Designing an antibody Fv against a bacterial DUF4258 protein

The target is a bacterial protein containing a DUF4258 domain, and the sequence used may be just one domain of it. Its site combines helical and loop residues, with a hydrophobic patch flanked by charges.

Target: MHNGNTQGNGNEPHQPEPITEYRLTLHAARQMAERRIREGDVTQVLAQPEQIELVLPTRWVYQSRFALGEPPKTYLIRVFVDIDEKPPAVVTVIRTSNIKKYWRDV

Starting Fv: VH: QVQLQQPGTELVKPGASVKLSCKASGYTFTYYIMHWVKQRPGQGLEWIGHIYADNGDTNYNEKFKRMATLTVDKSSSTAYMQLSSLTSEDSAVYYCARSTIDLEGTMQYWGQGTSVTVSS VL: EIQMTQTTSSLSASLGDRVTISCRASQDLDNFLNWYQQKPDGTVKLLIYYTAIEKSGVPSRFSGSGSGTDYSLTISNLEQEDIATYFCQQGKEPPYTFGGGTKLEIK

Structure prediction before any mutation:
Amino acid sequence: MHNGNTQGNGNEPHQPEPITEYRLTLHAARQMAERRIREGDVTQVLAQPEQIELVLPTRWVYQSRFALGEPPKTYLIRVFVDIDEKPPAVVTVIRTSNIKKYWRDV
Amino acid sequence: QVQLQQPGTELVKPGASVKLSCKASGYTFTYYIMHWVKQRPGQGLEWIGHIYADNGDTNYNEKFKRMATLTVDKSSSTAYMQLSSLTSEDSAVYYCARSTIDLEGTMQYWGQGTSVTVSS
Amino acid sequence: EIQMTQTTSSLSASLGDRVTISCRASQDLDNFLNWYQQKPDGTVKLLIYYTAIEKSGVPSRFSGSGSGTDYSLTISNLEQEDIATYFCQQGKEPPYTFGGGTKLEIK
Repeated sequence: MHNGNTQGNGNEPHQPEPITEYRLTLHAARQMAERRIREGDVTQVLAQPEQIELVLPTRWVYQSRFALGEPPKTYLIRVFVDIDEKPPAVVTVIRTSNIKKYWRDV
Repeated sequence: QVQLQQPGTELVKPGASVKLSCKASGYTFTYYIMHWVKQRPGQGLEWIGHIYADNGDTNYNEKFKRMATLTVDKSSSTAYMQLSSLTSEDSAVYYCARSTIDLEGTMQYWGQGTSVTVSS
Repeated sequence: EIQMTQTTSSLSASLGDRVTISCRASQDLDNFLNWYQQKPDGTVKLLIYYTAIEKSGVPSRFSGSGSGTDYSLTISNLEQEDIATYFCQQGKEPPYTFGGGTKLEIK
């Protein structure tokens, strides 16, 4: 049995690696401050993403679920990254409770 | 992990020069900006200047422009600050610190500092 | 050059207390305001940047607020490890300037 790599057969780019070196754009920093999103959560999503999704050829979404607040409630943190930048650039960060809209079930 | 290594101490005669080093590791040196900051005992922190590690472009606090010179060595991932014509007022701890280009004034990671003593 | 003022040079508080450290700028910072912690051994760490973003690894009991010329660092539920001097710093334009610092002691 061949476990052939059918990913990236010319129609879709290969999923990028987890990210440990990045920069925040000024727009992302403004959004994080306004929405009180901690840098530690962004770091964790990029380094250990639960899901990675293509948005544009060089822009990907890294996302993970978090239990936040008191009492804890589950949120999805979505980190939009331009992977062709050096270092990769975080362009937007969104926290949402609407997990079903964005979470991919297999 | 990001690390900025500085020597602990330097002893210098009045009127002499010293070249302080800041060795970077754990990141791509040329992507970032290196800052230098002075702290005298009982005084606050003073920004000296910064240098872009990719091309060597500098920006200095006018207060320090006549005595401080910032350089980088990309091959060793090391930033340098030369201080010249030292007086007792230059006895201080000197820190290096790193920032990104988009948040230029945000010093994200700091070295442990070098204590410079100018003995008269 | 933008002047940064921390009028309280030292604070004494008890474990578990909530303290607020104030910082004033001589002109509008457009939220480019950072907070640093300097431990007694001289170690400096960024705590809060762009007014309210907690740096990676910073405990959630640290929070920042403010706008314009007036900014604050709040430390809730003080712990022994919070003994340090806290500096505000404007990151808007060179020369980047610091407040005089607020030394926090636990009684």

The patch comprises L24, L26, A29, M32 and A33, bordered by E21, R23, R30, R38 and E39, with K86 and P87 to one side. Target residues have no prefix, while H: and L: mark the antibody's heavy and light chains, each numbered sequentially. All structures and binding effects here are computed rather than measured, and may be mistaken. Each round modifies the template, the best design so far, and its replacements are kept only if they improve on it.

Round 1. Once H:Y31->F, L:Y49->K and L:S56->N are introduced, the predicted interaction weakens sharply. The variant cannot be placed reliably on the target. In the template, H:Y31 rests against E21, K86 and P87, L:Y49 touches L24 and hydrogen-bonds to E39, and L:S56 only grazes the site. Lysine might suit E39 but not the nonpolar L24, although no single replacement can be blamed.

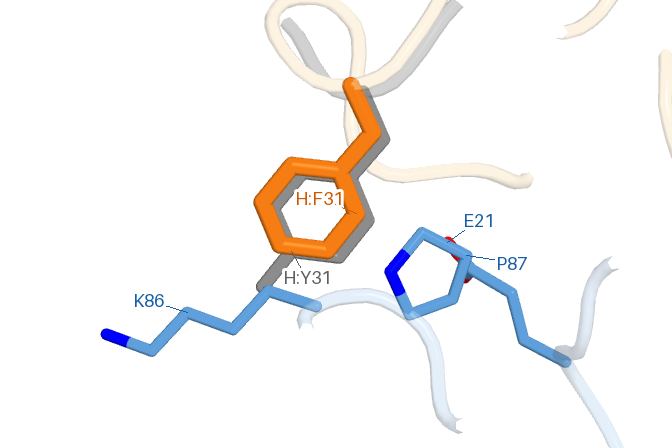
H:Y31->F beside E21, K86 and P87, with the old side chain gray, the new one orange and target residues blue. In every panel, a dashed line is a polar contact in that particular model; the text counts only contacts that most of the models share.

Round 2. When H:Y31->K and L:Y50->F are modeled, the complex is stabilized. Phenylalanine keeps the contacts with L26, A29, R30 and A33 but cannot hydrogen-bond to R30. H:K31 retains K86 and P87 while losing E21. L:A52 now meets A33, and L:E54 trades its salt bridge to R38 for simple contact. These mixed changes do not clearly explain the gain. This variant becomes the template.

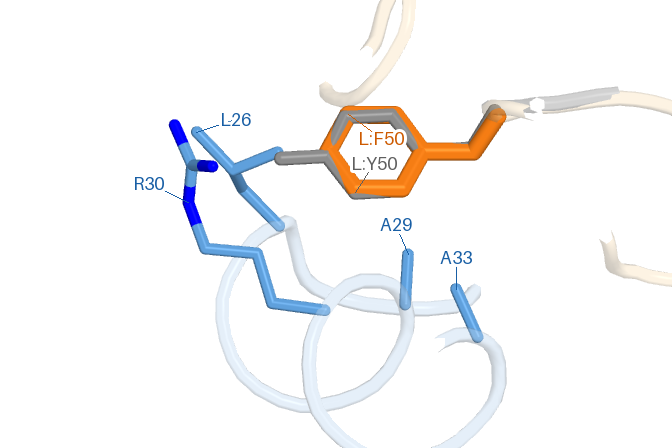
L:Y50->F with L26, A29, R30 and A33.

Round 3. The variant with H:D102->N, L:Y49->I and L:F50->W looks like a far worse binder in the prediction. No dependable complex emerges. Asparagine cannot keep the salt bridge to R23, isoleucine cannot hydrogen-bond to E39, and tryptophan may crowd the helix around A29.

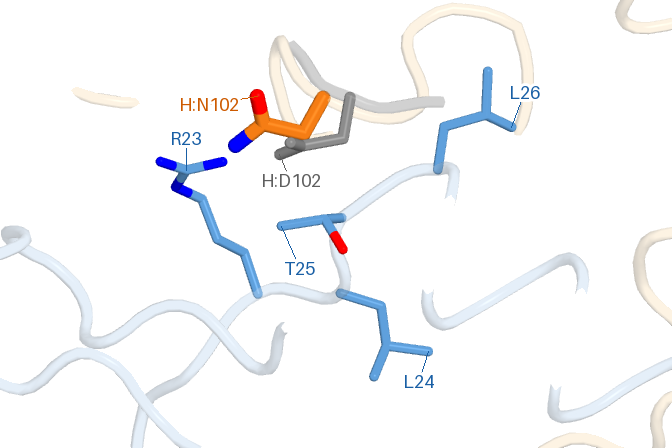
H:D102->N laid onto the earlier design's pose, near R23, L24, T25 and L26.

Round 4. The pair H:Y27->N and L:F50->E is predicted to be strongly affinity-lowering. Its position on the target is uncertain. H:Y27 only brushes E21 in the template, so the likelier cause is a carboxylate replacing the ring against L26, A29 and A33, even with the positive R30 nearby.

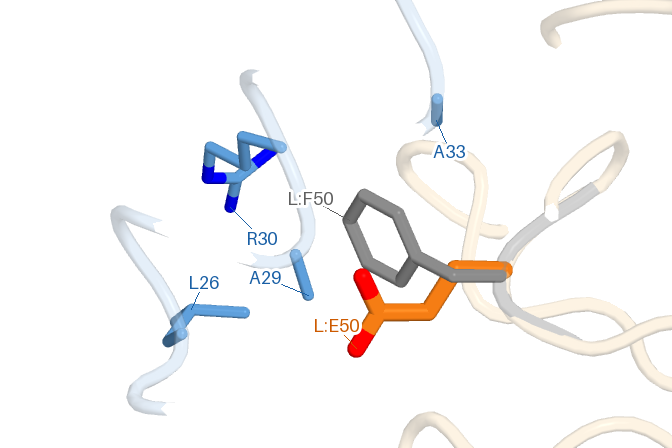
L:F50->E laid onto the earlier design's pose, near L26, A29, R30 and A33.

Round 5. With H:T28->E and L:Y49->L, the Fv is expected to bind about as before. H:E28 keeps the backbone hydrogen bond to E21 but replaces the side-chain bond with a nearby like charge. L:L49 lets go of L24 and E39. New contacts, H:T100 with R23 and L:S56 with T43, may compensate.

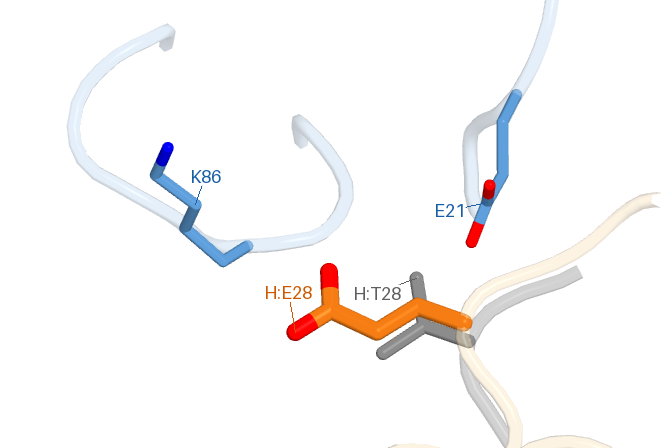
H:T28->E beside E21 and K86.

Round 6. Once H:D102->N and L:F32->M are introduced, the computed interaction persists essentially unaltered. The salt bridge to R23 becomes a hydrogen bond, and L:M32 loses the ring's contact with L26, while H:L103 gains A29. A neutral polar partner for R23 is thus tolerated here, which points toward the light-chain replacements in round 3.

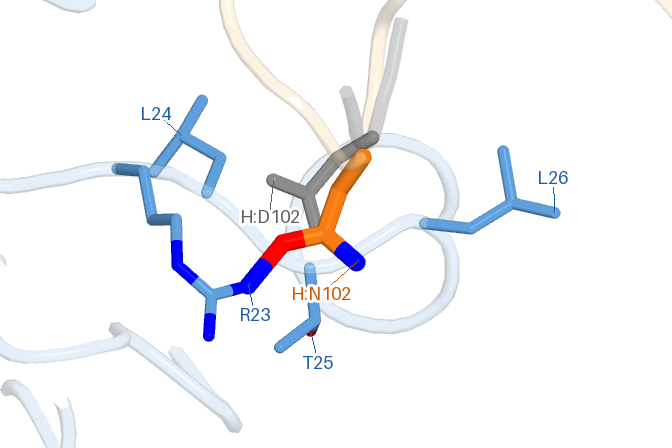
H:D102->N with R23, L24, T25 and L26.

Round 7. When H:T100->L, L:I53->L and L:E54->N are modeled, the complex is greatly destabilized. No trustworthy arrangement is found. In the template, L:I53 fits against A29, M32 and A33, L:E54 contacts R38 and the E39 backbone, and H:T100 has no lasting contact. Leucine's different branching or the lost charge beside R38 could matter.

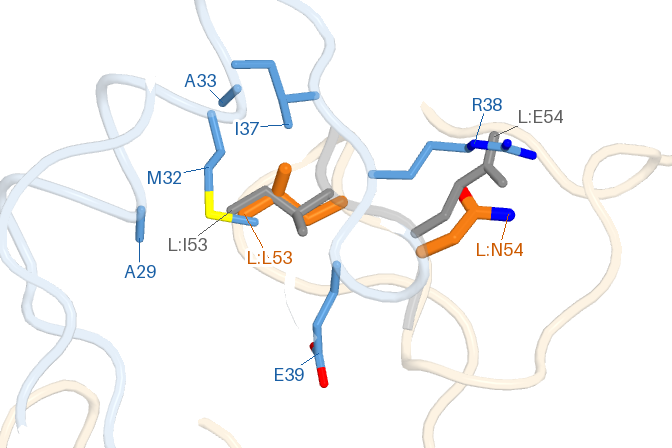
L:I53->L and L:E54->N near A29, M32, A33, R38 and E39.

Round 8. The variant with H:L103->W and L:S56->N looks like a worse binder in the model. Tryptophan adds contact with L26 and A29 and a hydrogen bond to the L24 backbone. However, L:N56 exchanges serine's hold on E39 for contact with G40, and H:T28 loses its hydrogen bonds to E21. H:K31 gains a salt bridge to E21, but the losses apparently outweigh the gains.

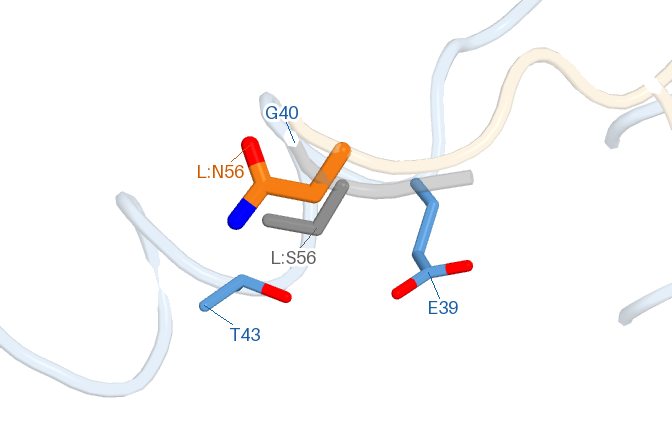
L:S56->N beside E39, G40 and T43.

Round 9. The pair H:T100->W and L:I53->Y is computed to be severely affinity-lowering. The model settles on no reliable complex. Tyrosine may be too large for isoleucine's place against A29, M32 and A33, though tryptophan could also disturb CDR-H3. These same positions changed in round 7, so their effects remain entangled.

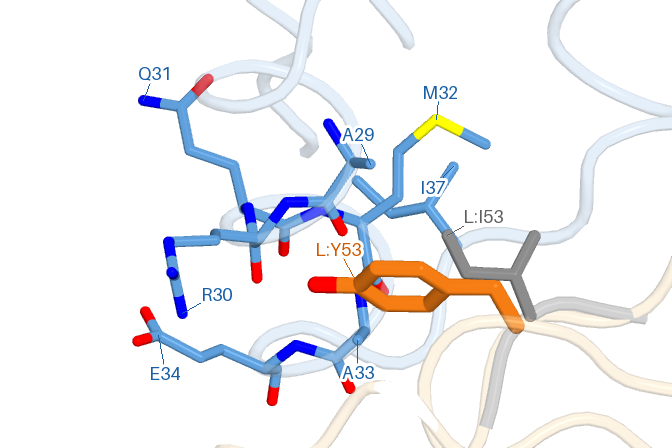
L:I53->Y laid onto the earlier design's pose, near A29, R30, M32 and A33.

Round 10. With H:Y32->D and L:F50->W, the Fv is predicted to bind far less readily. Its placement is unresolved. Aspartate puts a negative charge where tyrosine hydrogen-bonds to E21, and tryptophan may again be too bulky for the surface formed by L26, A29, R30 and A33.

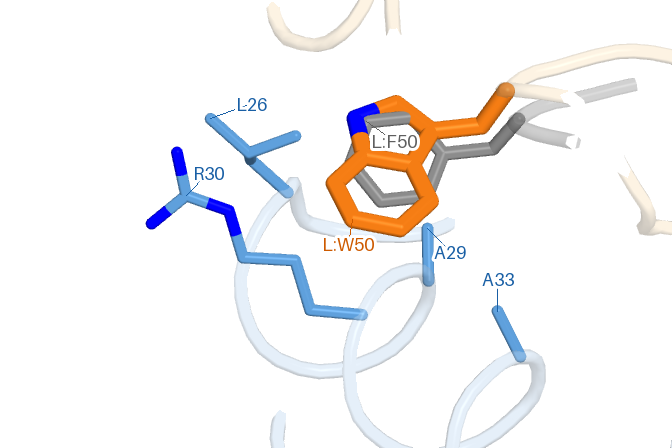
L:F50->W with L26, A29, R30 and A33.

Round 11. Once L:D30->E, L:Y49->W and L:E54->D are introduced, the modeled interaction stays much the same. L:W49 keeps L24 and the hydrogen bond to E39 while also reaching A29, so this position has room for a larger ring. L:E30 loses the salt bridge to R30 and L:D54 forms one with R38, perhaps an even trade.

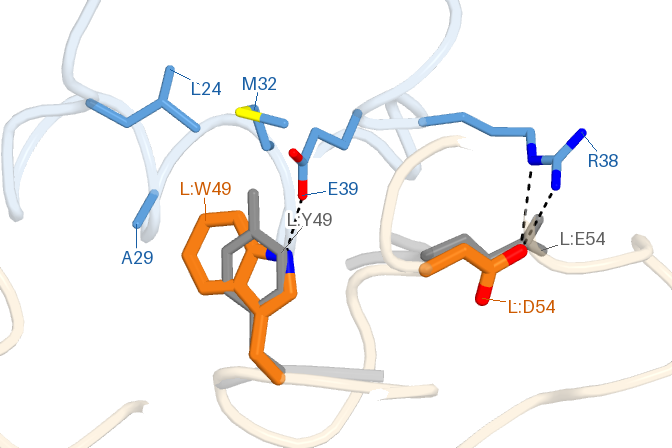
L:Y49->W and L:E54->D with L24, A29, M32, R38 and E39.

Round 12. When L:K55->L and L:S56->D are modeled, the complex is heavily destabilized. No credible binding position remains. Both original residues engage E39, lysine through a salt bridge and serine through a backbone hydrogen bond. Removing the positive charge and adding a negative one plausibly turns attraction into repulsion.

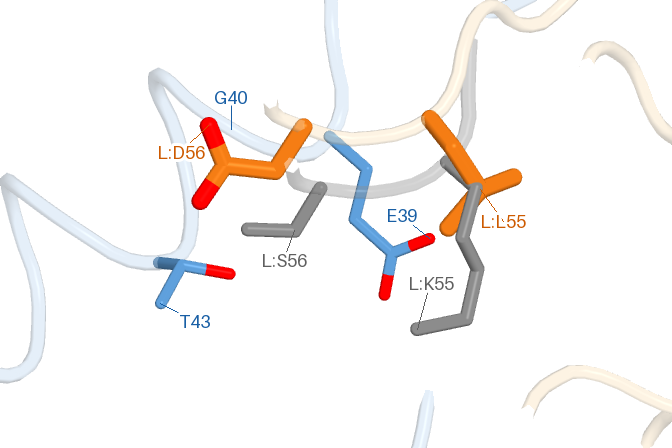
L:K55->L and L:S56->D beside E39, G40 and T43.

Round 13. The variant with H:K31->S, L:N31->Q and L:F50->Y looks like neither a better nor a worse binder in the prediction. Tyrosine restores the hydrogen bond to R30, but serine scarcely reaches K86 and P87. L:D30 loses its salt bridge to R30 as L:E54 regains one with R38. Neither residue at L:31 holds a steady contact.

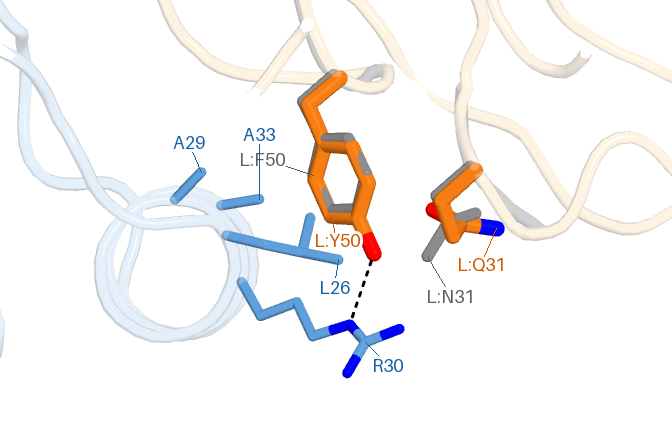
L:F50->Y and L:N31->Q near L26, A29, R30 and A33.

Round 14. The combination H:K31->Y, H:E104->P and L:F50->Y is predicted to be affinity-enhancing. H:Y31 again spans E21, K86 and P87, L:Y50 hydrogen-bonds to R30, and H:Y32 leans more closely on E21. Both tyrosines are reversions, leaving the proline as the only difference from the starting Fv. Neither glutamate nor proline at H:104 makes steady contact, so the benefit may come from stiffening CDR-H3 or removing a charge. This variant becomes the template.

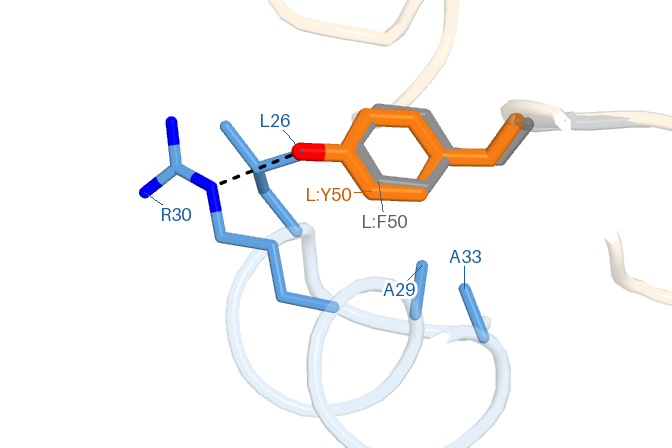
L:F50->Y with L26, A29, R30 and A33.

Round 15. With H:Y31->F, H:D102->N and L:I53->L, the Fv is expected to bind less readily. Phenylalanine and leucine keep their predecessors' partners, but the R23 salt bridge becomes a hydrogen bond. L:Y50 and L:A52 lose A33, and L:D30 loses its salt bridge to R30. Since H:D102->N is tolerated in round 6, a subtly altered fit against the helix may contribute.

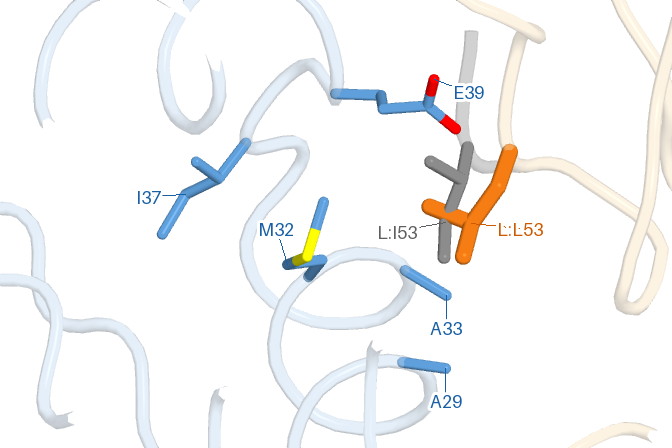
L:I53->L with A29, M32, A33, I37 and E39.

Round 16. Once H:Y32->Q, L:D30->Y and L:A52->M are introduced, the predicted interaction weakens greatly. H:Q32 loses E21, and L:Y30 cannot replace the salt bridge to R30. Methionine still touches A33, but L:Y50 slips off L26 and A29, possibly because the larger neighbor pushes the loop away.

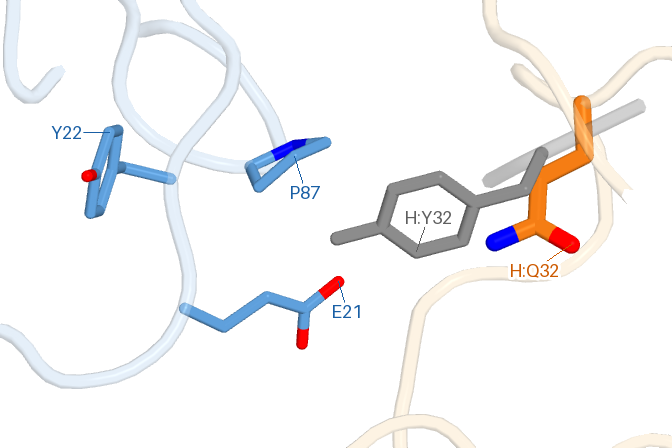
H:Y32->Q near E21, Y22 and P87.

Round 17. When H:I101->H, L:F32->I and L:Y50->H are modeled, the complex is markedly destabilized. The Fv adopts a different pose, with H:H101 meeting D41, F66 and A67 instead of R23. L:I32 and L:H50 make no lasting contact, suggesting that the original rings help anchor the Fv around L26.

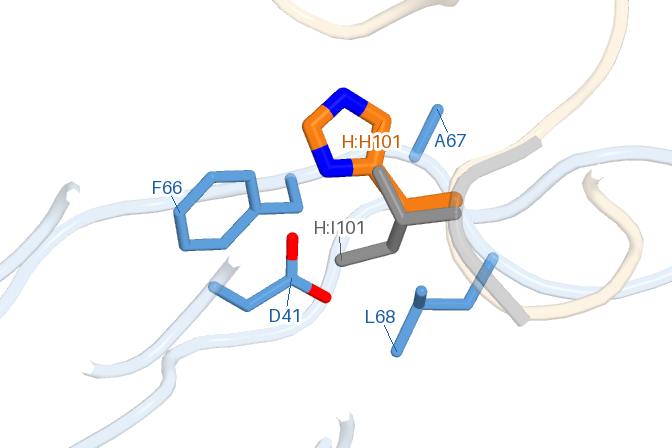
H:I101->H with the old binder laid onto the new pose, near D41, F66, A67 and L68.

The best design comes from round 14. It differs from the start only by H:E104->P, yet is predicted to bind far better, with a confidently modeled interface.

Final Fv: VH: QVQLQQPGTELVKPGASVKLSCKASGYTFTYYIMHWVKQRPGQGLEWIGHIYADNGDTNYNEKFKRMATLTVDKSSSTAYMQLSSLTSEDSAVYYCARSTIDLPGTMQYWGQGTSVTVSS VL: EIQMTQTTSSLSASLGDRVTISCRASQDLDNFLNWYQQKPDGTVKLLIYYTAIEKSGVPSRFSGSGSGTDYSLTISNLEQEDIATYFCQQGKEPPYTFGGGTKLEIK

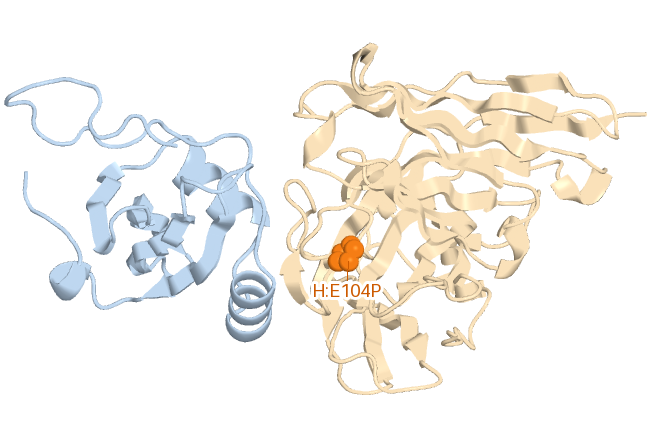
The whole final complex, with the target pale blue, the binder pale orange and the side chain that differs from the start as orange spheres.

Most replacements come in groups, so preferences at individual positions are inferences. At the hydrophobic patch, the predictions favor tyrosine or phenylalanine at L:50, isoleucine at L:53 and a small residue at L:52, with L:F32 covering L26. L:49 is more forgiving, accepting tyrosine, tryptophan or leucine.

Around the rim, they favor complementary partners: L:K55 and L:S56 for E39, and H:T28, H:Y31 and H:Y32 for E21, with H:Y31 also covering K86 and P87. Acidic residues at H:102, L:30 and L:54 suit R23, R30 and R38, although individual salt bridges can be lost without a net predicted cost. Proline is favored at H:104, behind the contact surface.

The predictions argue against tryptophan, histidine or glutamate at L:50, leucine or tyrosine at L:53, bulky residues at H:100, loss of the ring at H:32, and swapping positive for negative charge beside E39.